Designing a minibinder against an AMIN-like domain-containing protein

The target is an AMIN-like domain-containing protein from the Terrabacteria group.

Target sequence: MANVTAVRVSEPVGFDRFVLQFDGPVPKYTVKRQDKPTFPMGASGQTITLSGTAGALVTVHSATESNTYTGSTDMSHTEFLVIKEARLTQDFEGSVSWALGLDHAACMRTFTLTGPSRLIVDFTTATG

Starting binder sequence: NPSFNYSESEAKSIVEQILKKHGIKGVDVSKLSLSALRQFIDIYIEYYEDSNLKSKLEEFLKKQ

Structure prediction before any mutation:
């Protein structure tokens, strides 16, 4: 079980970056792309639509943020080229999910770093 | 961890912007191979949050 200690969105040169930082090794995770920025939130089939025209859902298993993260849970960046919004959609029973509203279906890269432990999800802003 | 498969023109533009943003002078980007451009960007991607990013980029360029 890892605790989320920071959540960040930034726009370096050439890509937009979403970061989840942890107080221990990054647990198992999935990053699932989707054609719409609409995501389940809460119980009973409720949904939320984020800014953008496409989406990605970042889910980390064996994690929580409720004890260690006090920052924003809905980050809007309509000035960014790709990541328009990042929003917490789940923190329940050892699963944490952050939805990403994307301007378009940009190329994506996912990896982890240490010192501190981070899950990195990058989307290219280059068009070719 | 490889770059986003940038084309040569994309890679040149990205490298020029990185050099400008980080105050790295005296580099003729037109003389860098596509492989060198992509490696530069891979260092930037991996070490973006590292306080030593500028010096890592400068060290790479000296080898070119």
């Amino acid at each position: 079980m890892a605790n989320v200690t920071a959540v960040r969105v930034s726009e370096p040169v050439g890509f937009d970056r979403f970061v989840l930082q942890f107080d221990g090794p990054v647990p198992k995770y999935t990053v699932k792309r989707q054609d719409k920025p609409t995501f389940p939130m809460g119980a009973s089939g409720q949904t939320i639509t984020l800014s953008g025209t496409a989406g990605a859902l970042v889910t980390v298993h064996s994690a929580t943020e409720s004890n260690t993260y006090t920052g924003s849970t809905d980050m809007s960046h309509t000035e960014f080229l790709v990541i328009k919004e990042a929003r917490l959609t789940q923190d329940f029973e050892g699963s944490v999910s952050w939805a990403l509203g994307l301007d378009h279906a940009a190329c994506m890269r996912t990896f982890t770093l240490t010192g501190p432990s981070r899950l990195i999800v990058d989307f290219t802003t280059a068009t070719g | 961890n490889p770059s986003f498969n940038y084309s040569e023109s994309e890679a040149k533009s990205i490298v020029e912007q990185i050099l400008k943003k980080h105050g790295i002078k005296g580099v003729d980007v037109s003389k860098l191979s596509l492989s060198a451009l992509r490696q530069f960007i891979d260092i930037y991607i991996e070490y973006y949050e590292d306080s030593n990013l500028k010096s890592k980029l400068e060290e790479f360029l000296k080898k070119q």

All structures and changes in binding here are computed predictions, not measurements.

The starting binder serves as the reference, and the first candidate puts tyrosine in place of its Glu49, a loop residue that forms salt bridges with the target's Arg8, Arg17 and Arg118. Predicted binding is reduced, so glutamate stays. The tyrosine rests against target Arg17 and Leu113, but a neutral ring probably cannot make up for the lost attraction to this cluster of positive charges.

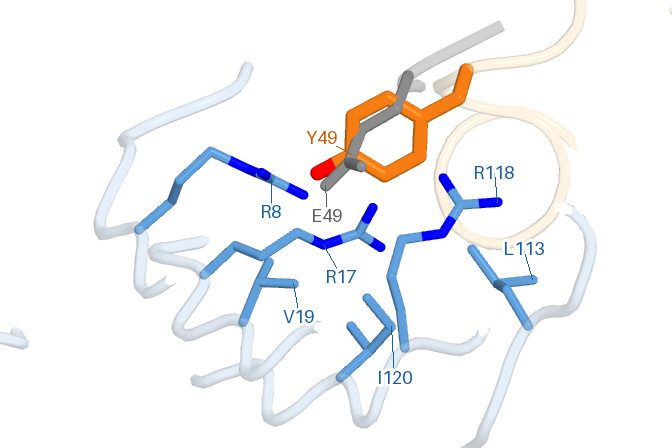
Tyrosine (orange) in place of binder Glu49 (gray), with target residues in blue, including Arg8, Arg17, Leu113 and Arg118. Dashes in these pictures mark polar contacts in a single prediction; the text follows the consensus of the predictions, so the two can differ.

The same salt-bridging position next gets aspartate in place of Glu49. This leaves predicted binding essentially unchanged, and the reference stands. The shorter acid pairs only with target Arg17, while binder Ile45 picks up contact with target Arg109. Taken with the tyrosine result, this suggests that negative charge matters more here than reaching every arginine.

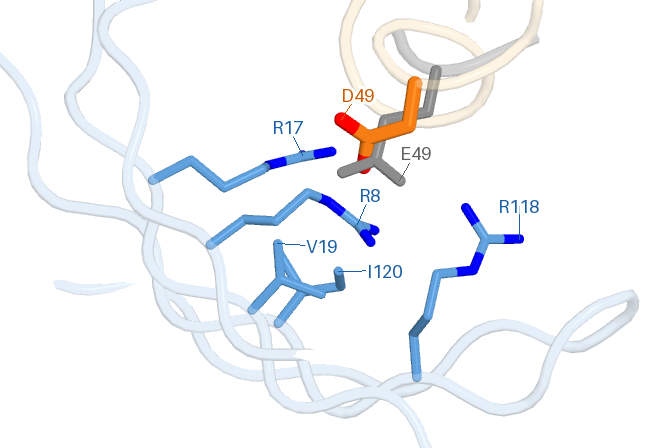
Aspartate in place of binder Glu49, shown with target Arg8, Arg17 and Arg118.

In the binder's first helix, serine goes in place of Glu10, which hydrogen bonds to the backbone of the target's last residue, Gly128. Predicted binding is about the same, and the change is not kept. Serine only grazes Gly128, so the original bond seems to contribute little, as is common at a flexible chain end.

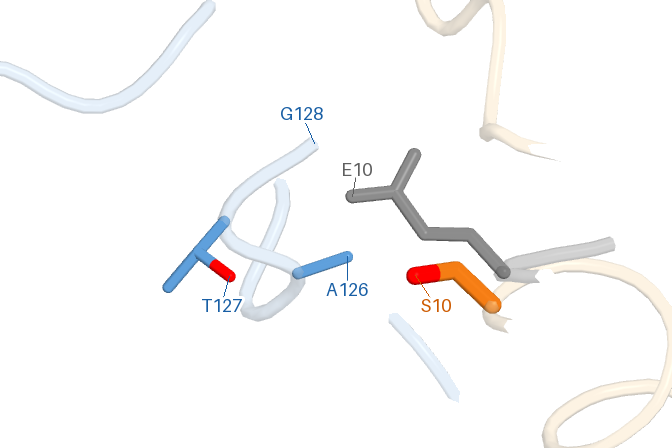
Serine in place of binder Glu10, with target Ala126, Thr127 and Gly128.

Another candidate has phenylalanine in place of Tyr44, in the binder's second helix. The tyrosine lies against target Pro12, Val13 and Phe15 and hydrogen bonds to the Val13 backbone. The result is reduced predicted binding, so tyrosine remains. Phenylalanine preserves the ring contacts but has no hydroxyl for the hydrogen bond, which is the likeliest cause. Binder Ile45 also loses contact with target Phe111, and new hydrogen bonds from binder Asn1 and Glu10 apparently do not compensate.

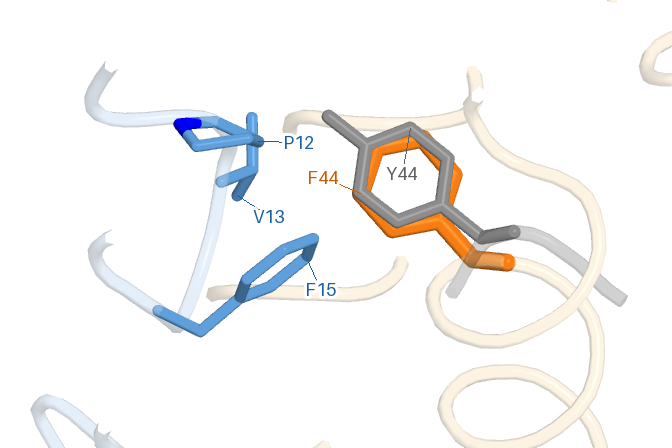
Phenylalanine in place of binder Tyr44, beside target Pro12, Val13 and Phe15.

In the binder's N-terminal loop, serine is tried in place of Tyr6, which touches target Ala126 and hydrogen bonds to target Thr124 and the Gly14 backbone. Predicted binding holds roughly level, and the reference keeps its tyrosine. Serine makes no lasting contact, and binder Phe4 slips away from target Cys107, Met108 and Asp122. The contacts do not explain why these losses cost so little.

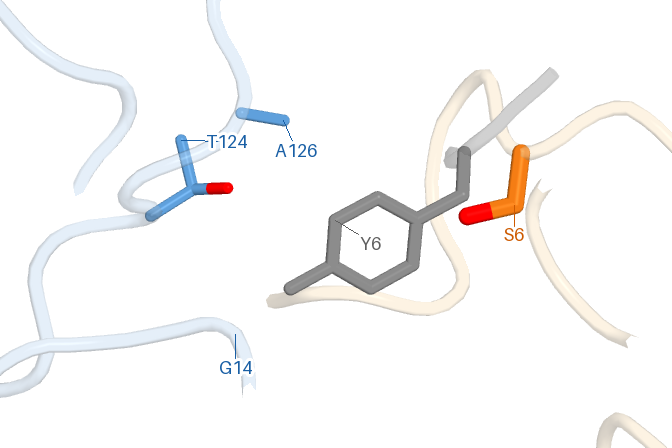
Serine in place of binder Tyr6, with target Gly14, Thr124 and Ala126.

Next comes glutamate in place of Asp42, a residue of the binder's second helix that forms a salt bridge with target Arg109. Predicted binding is improved, and this candidate becomes the reference. The salt bridge persists, and the binder's N-terminal loop gains contacts: Asn1 hydrogen bonds to the backbone of target Thr110, Pro2 meets target Cys107, and Tyr6 settles against target Gly14. The extra methylene may let the acid reach Arg109 while allowing that loop a closer fit.

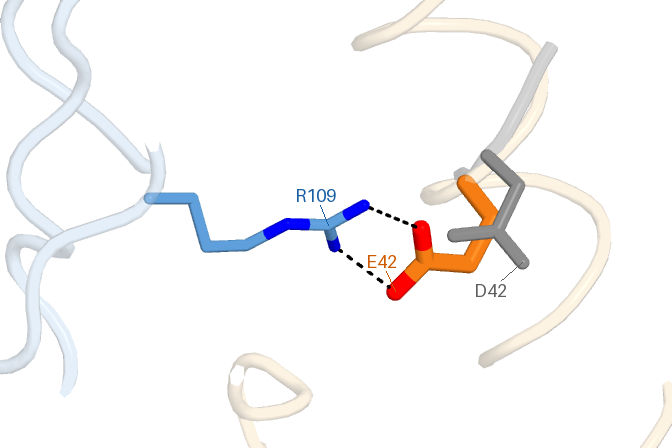
Glutamate in place of binder Asp42, with target Arg109.

With Glu42 carried forward, histidine goes in place of Phe4. This binder loop residue nestles among the target's Phe15, Cys107, Met108, Arg109, Asp122, Phe123 and Thr124. Predicted binding is reduced, and the change is dropped. Histidine finds no stable contact, and binder Asn1 lets go of target Arg109 and Thr110. Although aromatic, histidine is smaller and more polar, which probably makes it a poorer fit for this site.

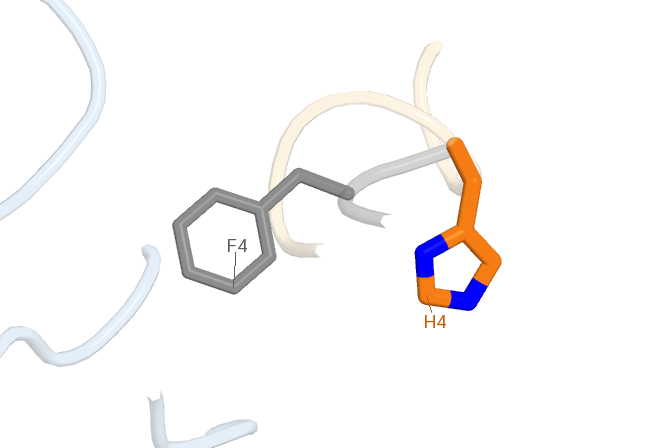
Histidine in place of binder Phe4, with the old binder overlaid on the new pose and no target residue near enough to draw.

Just beyond the binder's second helix, serine is put in place of Tyr48, whose ring leans on target Pro12 and Arg17 in the reference. This reduces predicted binding, so Tyr48 stays. Serine hydrogen bonds to Arg17 but leaves Pro12, and the N-terminal contacts that came with Glu42 disappear. Aromatic rings stack well on proline, and a small polar group seems a poor substitute.

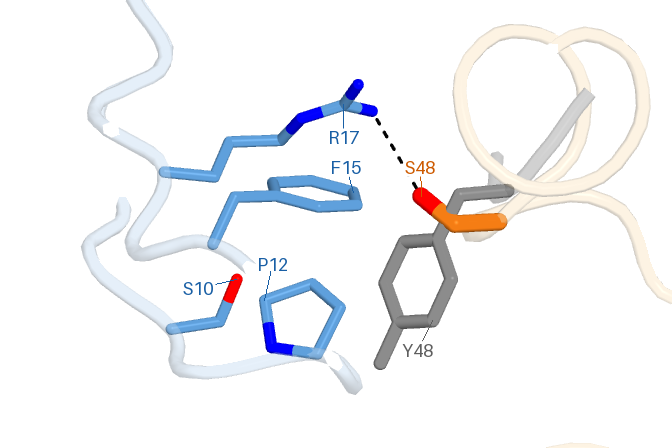
Serine in place of binder Tyr48, with target Ser10, Pro12, Phe15 and Arg17.

The following candidate has leucine in place of binder Phe4, the ring seated between target Phe15, Arg109, Thr124 and their neighbours. Predicted binding is reduced, and phenylalanine is retained. Leucine has no consistent contact with the target, and binder Tyr6 loses its hydrogen bond to target Thr124. Hydrophobicity alone appears insufficient, so the size and flatness of the ring probably count too.

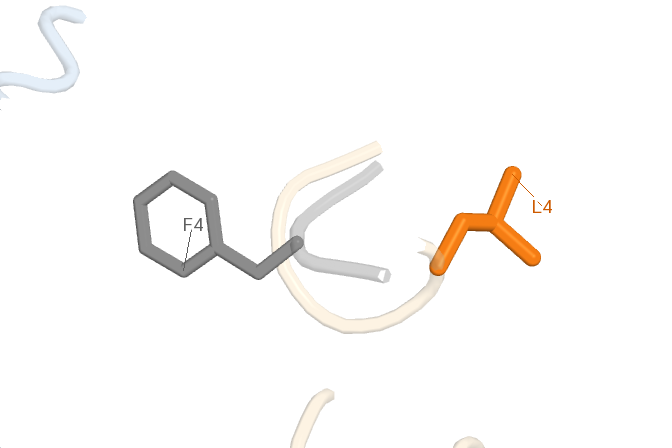
Leucine in place of binder Phe4, with the old binder superimposed on the new pose and no target residue within drawing range.

Glutamate is then tried in place of binder Phe4, whose contacts include the target's positive Arg109 and negative Asp122. Predicted binding is greatly reduced, and the reference stands. The glutamate does not engage the target, and binder Asn1 and Pro2 lose contacts as well. Burying a charge is costly, and repulsion from Asp122 may add to the penalty of removing the ring.

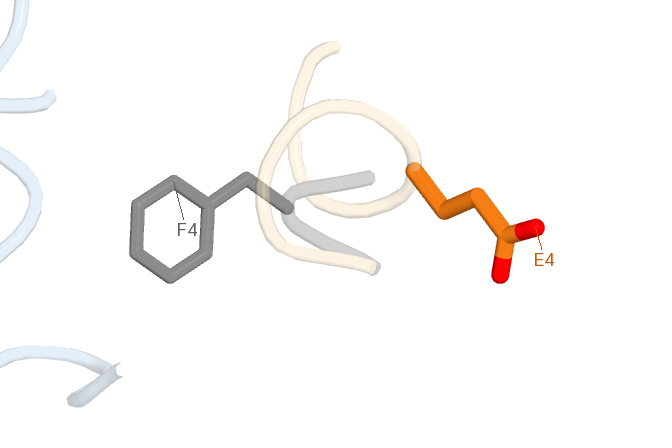
Glutamate in place of binder Phe4, with the old binder laid over the new pose and no target residue close enough to show.

Back in the binder's first helix, histidine goes in place of Ile14, which sits against target Val13 and Gly14. There is a large reduction in predicted binding, so isoleucine stays. Histidine touches only Gly14, binder Tyr6 loses its hydrogen bond to that residue's backbone, and binder Asn1 parts from target Arg109 and Thr110. A polar ring likely fits this target loop less well than a branched hydrocarbon, with effects that spread to the binder's N-terminus.

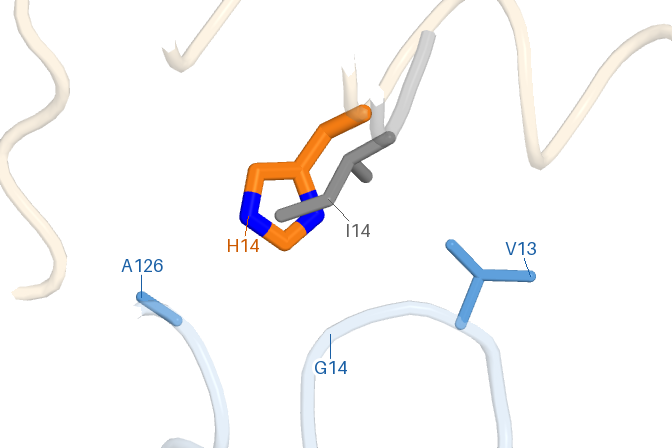
Histidine in place of binder Ile14, with target Val13, Gly14 and Ala126.

Another change is valine in place of binder Glu10, which in the current reference touches target Ala126 and hydrogen bonds to target Thr127. Predicted binding is effectively unchanged, and valine is not adopted. It rests on target Gly128, to which binder Ser7 now hydrogen bonds, while some packing by binder Pro2, Tyr6 and Ile14 is lost. Like serine before it, valine suggests that this position has no particular need for an acid.

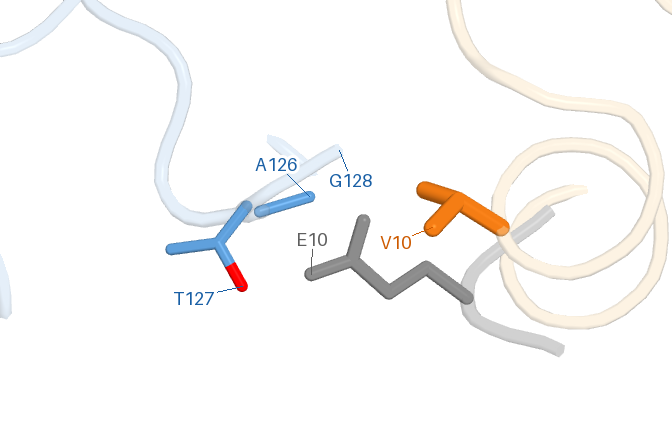
Valine in place of binder Glu10, near target Ala126, Thr127 and Gly128.

Near the binder's N-terminus, phenylalanine is put in place of Pro2, which contacts target Cys107 and Arg109. The candidate shows reduced predicted binding and is set aside. The new ring finds no steady partner, and neighbouring binder Asn1 loses touch with Arg109. Proline restricts the backbone, so it may help shape this loop in a way that a larger hydrophobic residue cannot.

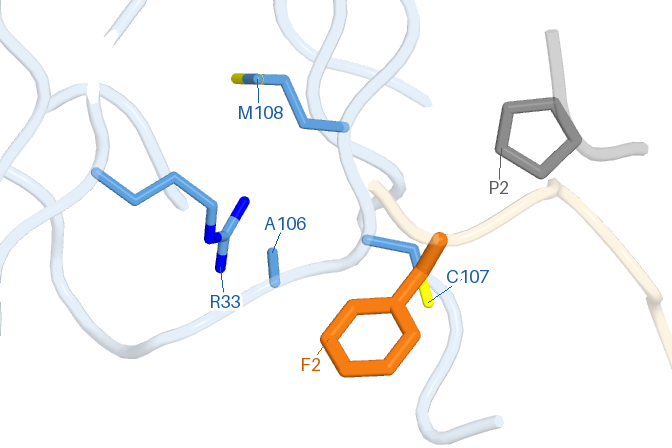
Phenylalanine in place of binder Pro2, with the old binder overlaid on the new pose, alongside target Arg33, Ala106, Cys107 and Met108.

In the binder's second helix, serine goes in place of Ile45, which touches target Phe15 and hydrogen bonds through its backbone to target Arg17. Predicted binding improves, making this the reference, now with Glu42 and Ser45. Serine keeps those interactions and adds side-chain hydrogen bonds to target Arg17 and Arg109, while binder Asn1 shifts onto target Phe111. A small hydroxyl group probably suits the space between these arginines better than a hydrocarbon does.

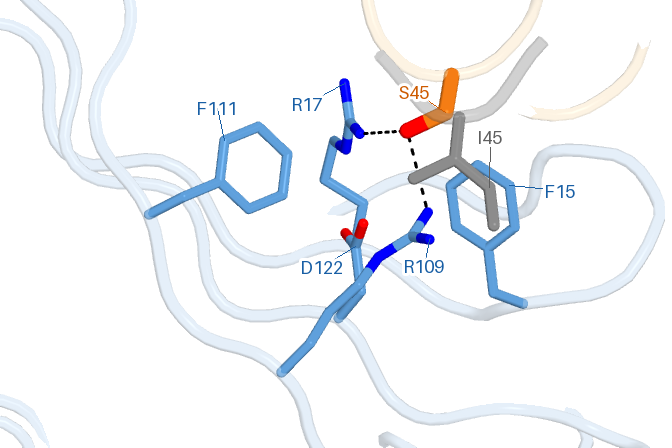
Serine in place of binder Ile45, among target Phe15, Arg17, Arg109, Phe111 and Asp122.

One position along, lysine is tried in place of binder Glu46, which only brushes target Leu113. Predicted binding stays about where it was, and Glu46 is kept. Lysine makes the same glancing contact, so this position is probably too peripheral for even a charge reversal to matter.

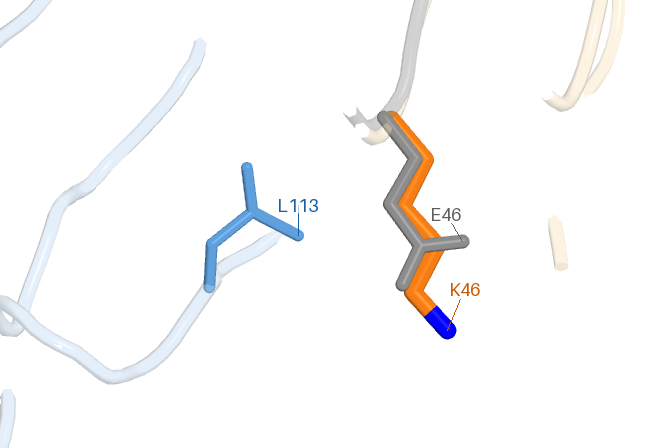
Lysine in place of binder Glu46, with target Leu113.

Leucine in place of binder Phe4 returns, this time alongside Ser45. In this reference the ring still contacts target Phe15, Cys107 through Arg109, and Asp122 through Thr124. Predicted binding is again reduced, so Phe4 remains. Leucine now reaches target Arg109 and Thr124 but misses the rest of the site, and binder Ser45 loses its hydrogen bond to Arg109. In both backgrounds, leucine seems unable to fill the space the ring occupies.

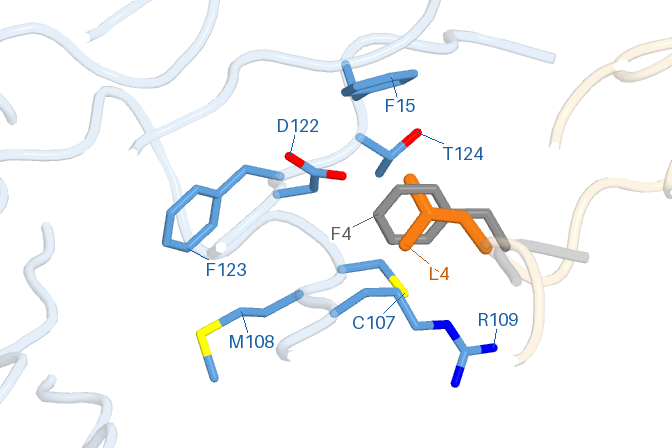
Leucine in place of binder Phe4, with target residues including Phe15, Arg109, Asp122 and Thr124.

A further candidate has arginine in place of binder Tyr48, the loop residue lying against target Pro12. Predicted binding is sharply reduced, and the change is discarded. The binder cannot be placed reliably on the target, so there are no new contacts to interpret. Losing the ring may hurt as it seems to with serine, and a positive charge near target Arg17 could make matters worse.

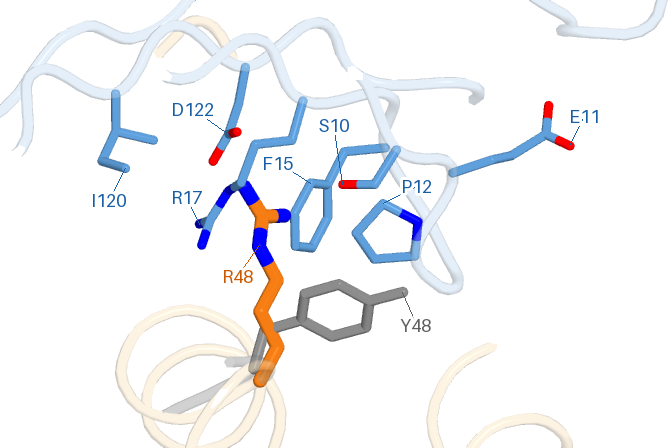
Arginine in place of binder Tyr48, with the variant laid onto the earlier design's pose, near target Pro12, Phe15 and Arg17.

The best design overall carries glutamate in place of Asp42 and serine in place of Ile45. Its predicted binding is greatly improved over the starting binder's, and its interface is modelled with confidence.

Final binder sequence: NPSFNYSESEAKSIVEQILKKHGIKGVDVSKLSLSALRQFIEIYSEYYEDSNLKSKLEEFLKKQ

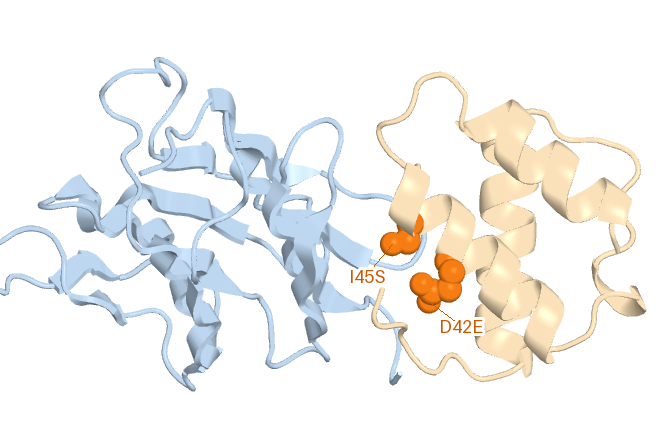
The whole final complex, with the target in pale blue, the binder in pale orange and the changed side chains, Glu42 and Ser45, as orange spheres.

For this target, the predictions favor a binder that combines well-fitted nonpolar groups with partners for the target's arginines. Binder position 4 prefers phenylalanine, seated among target Phe15, Arg109 and Thr124, over histidine, leucine and especially glutamate. The target stretch from Pro12 to Phe15 is best covered by the binder's branched Ile14, its aromatic Tyr48, and its Tyr44, whose hydroxyl bonds to the target backbone. Binder Gln17 and Ile18 also touch target Val13, but they are untested. Facing the arginines, the predictions favor glutamate at binder position 42 for target Arg109, serine at 45 between target Arg17 and Arg109, and an acid at 49, where the final glutamate pairs with target Arg8 and Arg118.

Binder positions 6, 10 and 46 tolerate the changes tried, even though some of them make hydrogen bonds in the models. The predictions argue against giving up Phe4 or the Tyr44 hydroxyl, swapping Pro2 or the acid at 49 for a bulky ring, and shrinking Tyr48 to serine. They weigh most heavily against a negative charge at position 4, histidine at 14 and arginine at 48.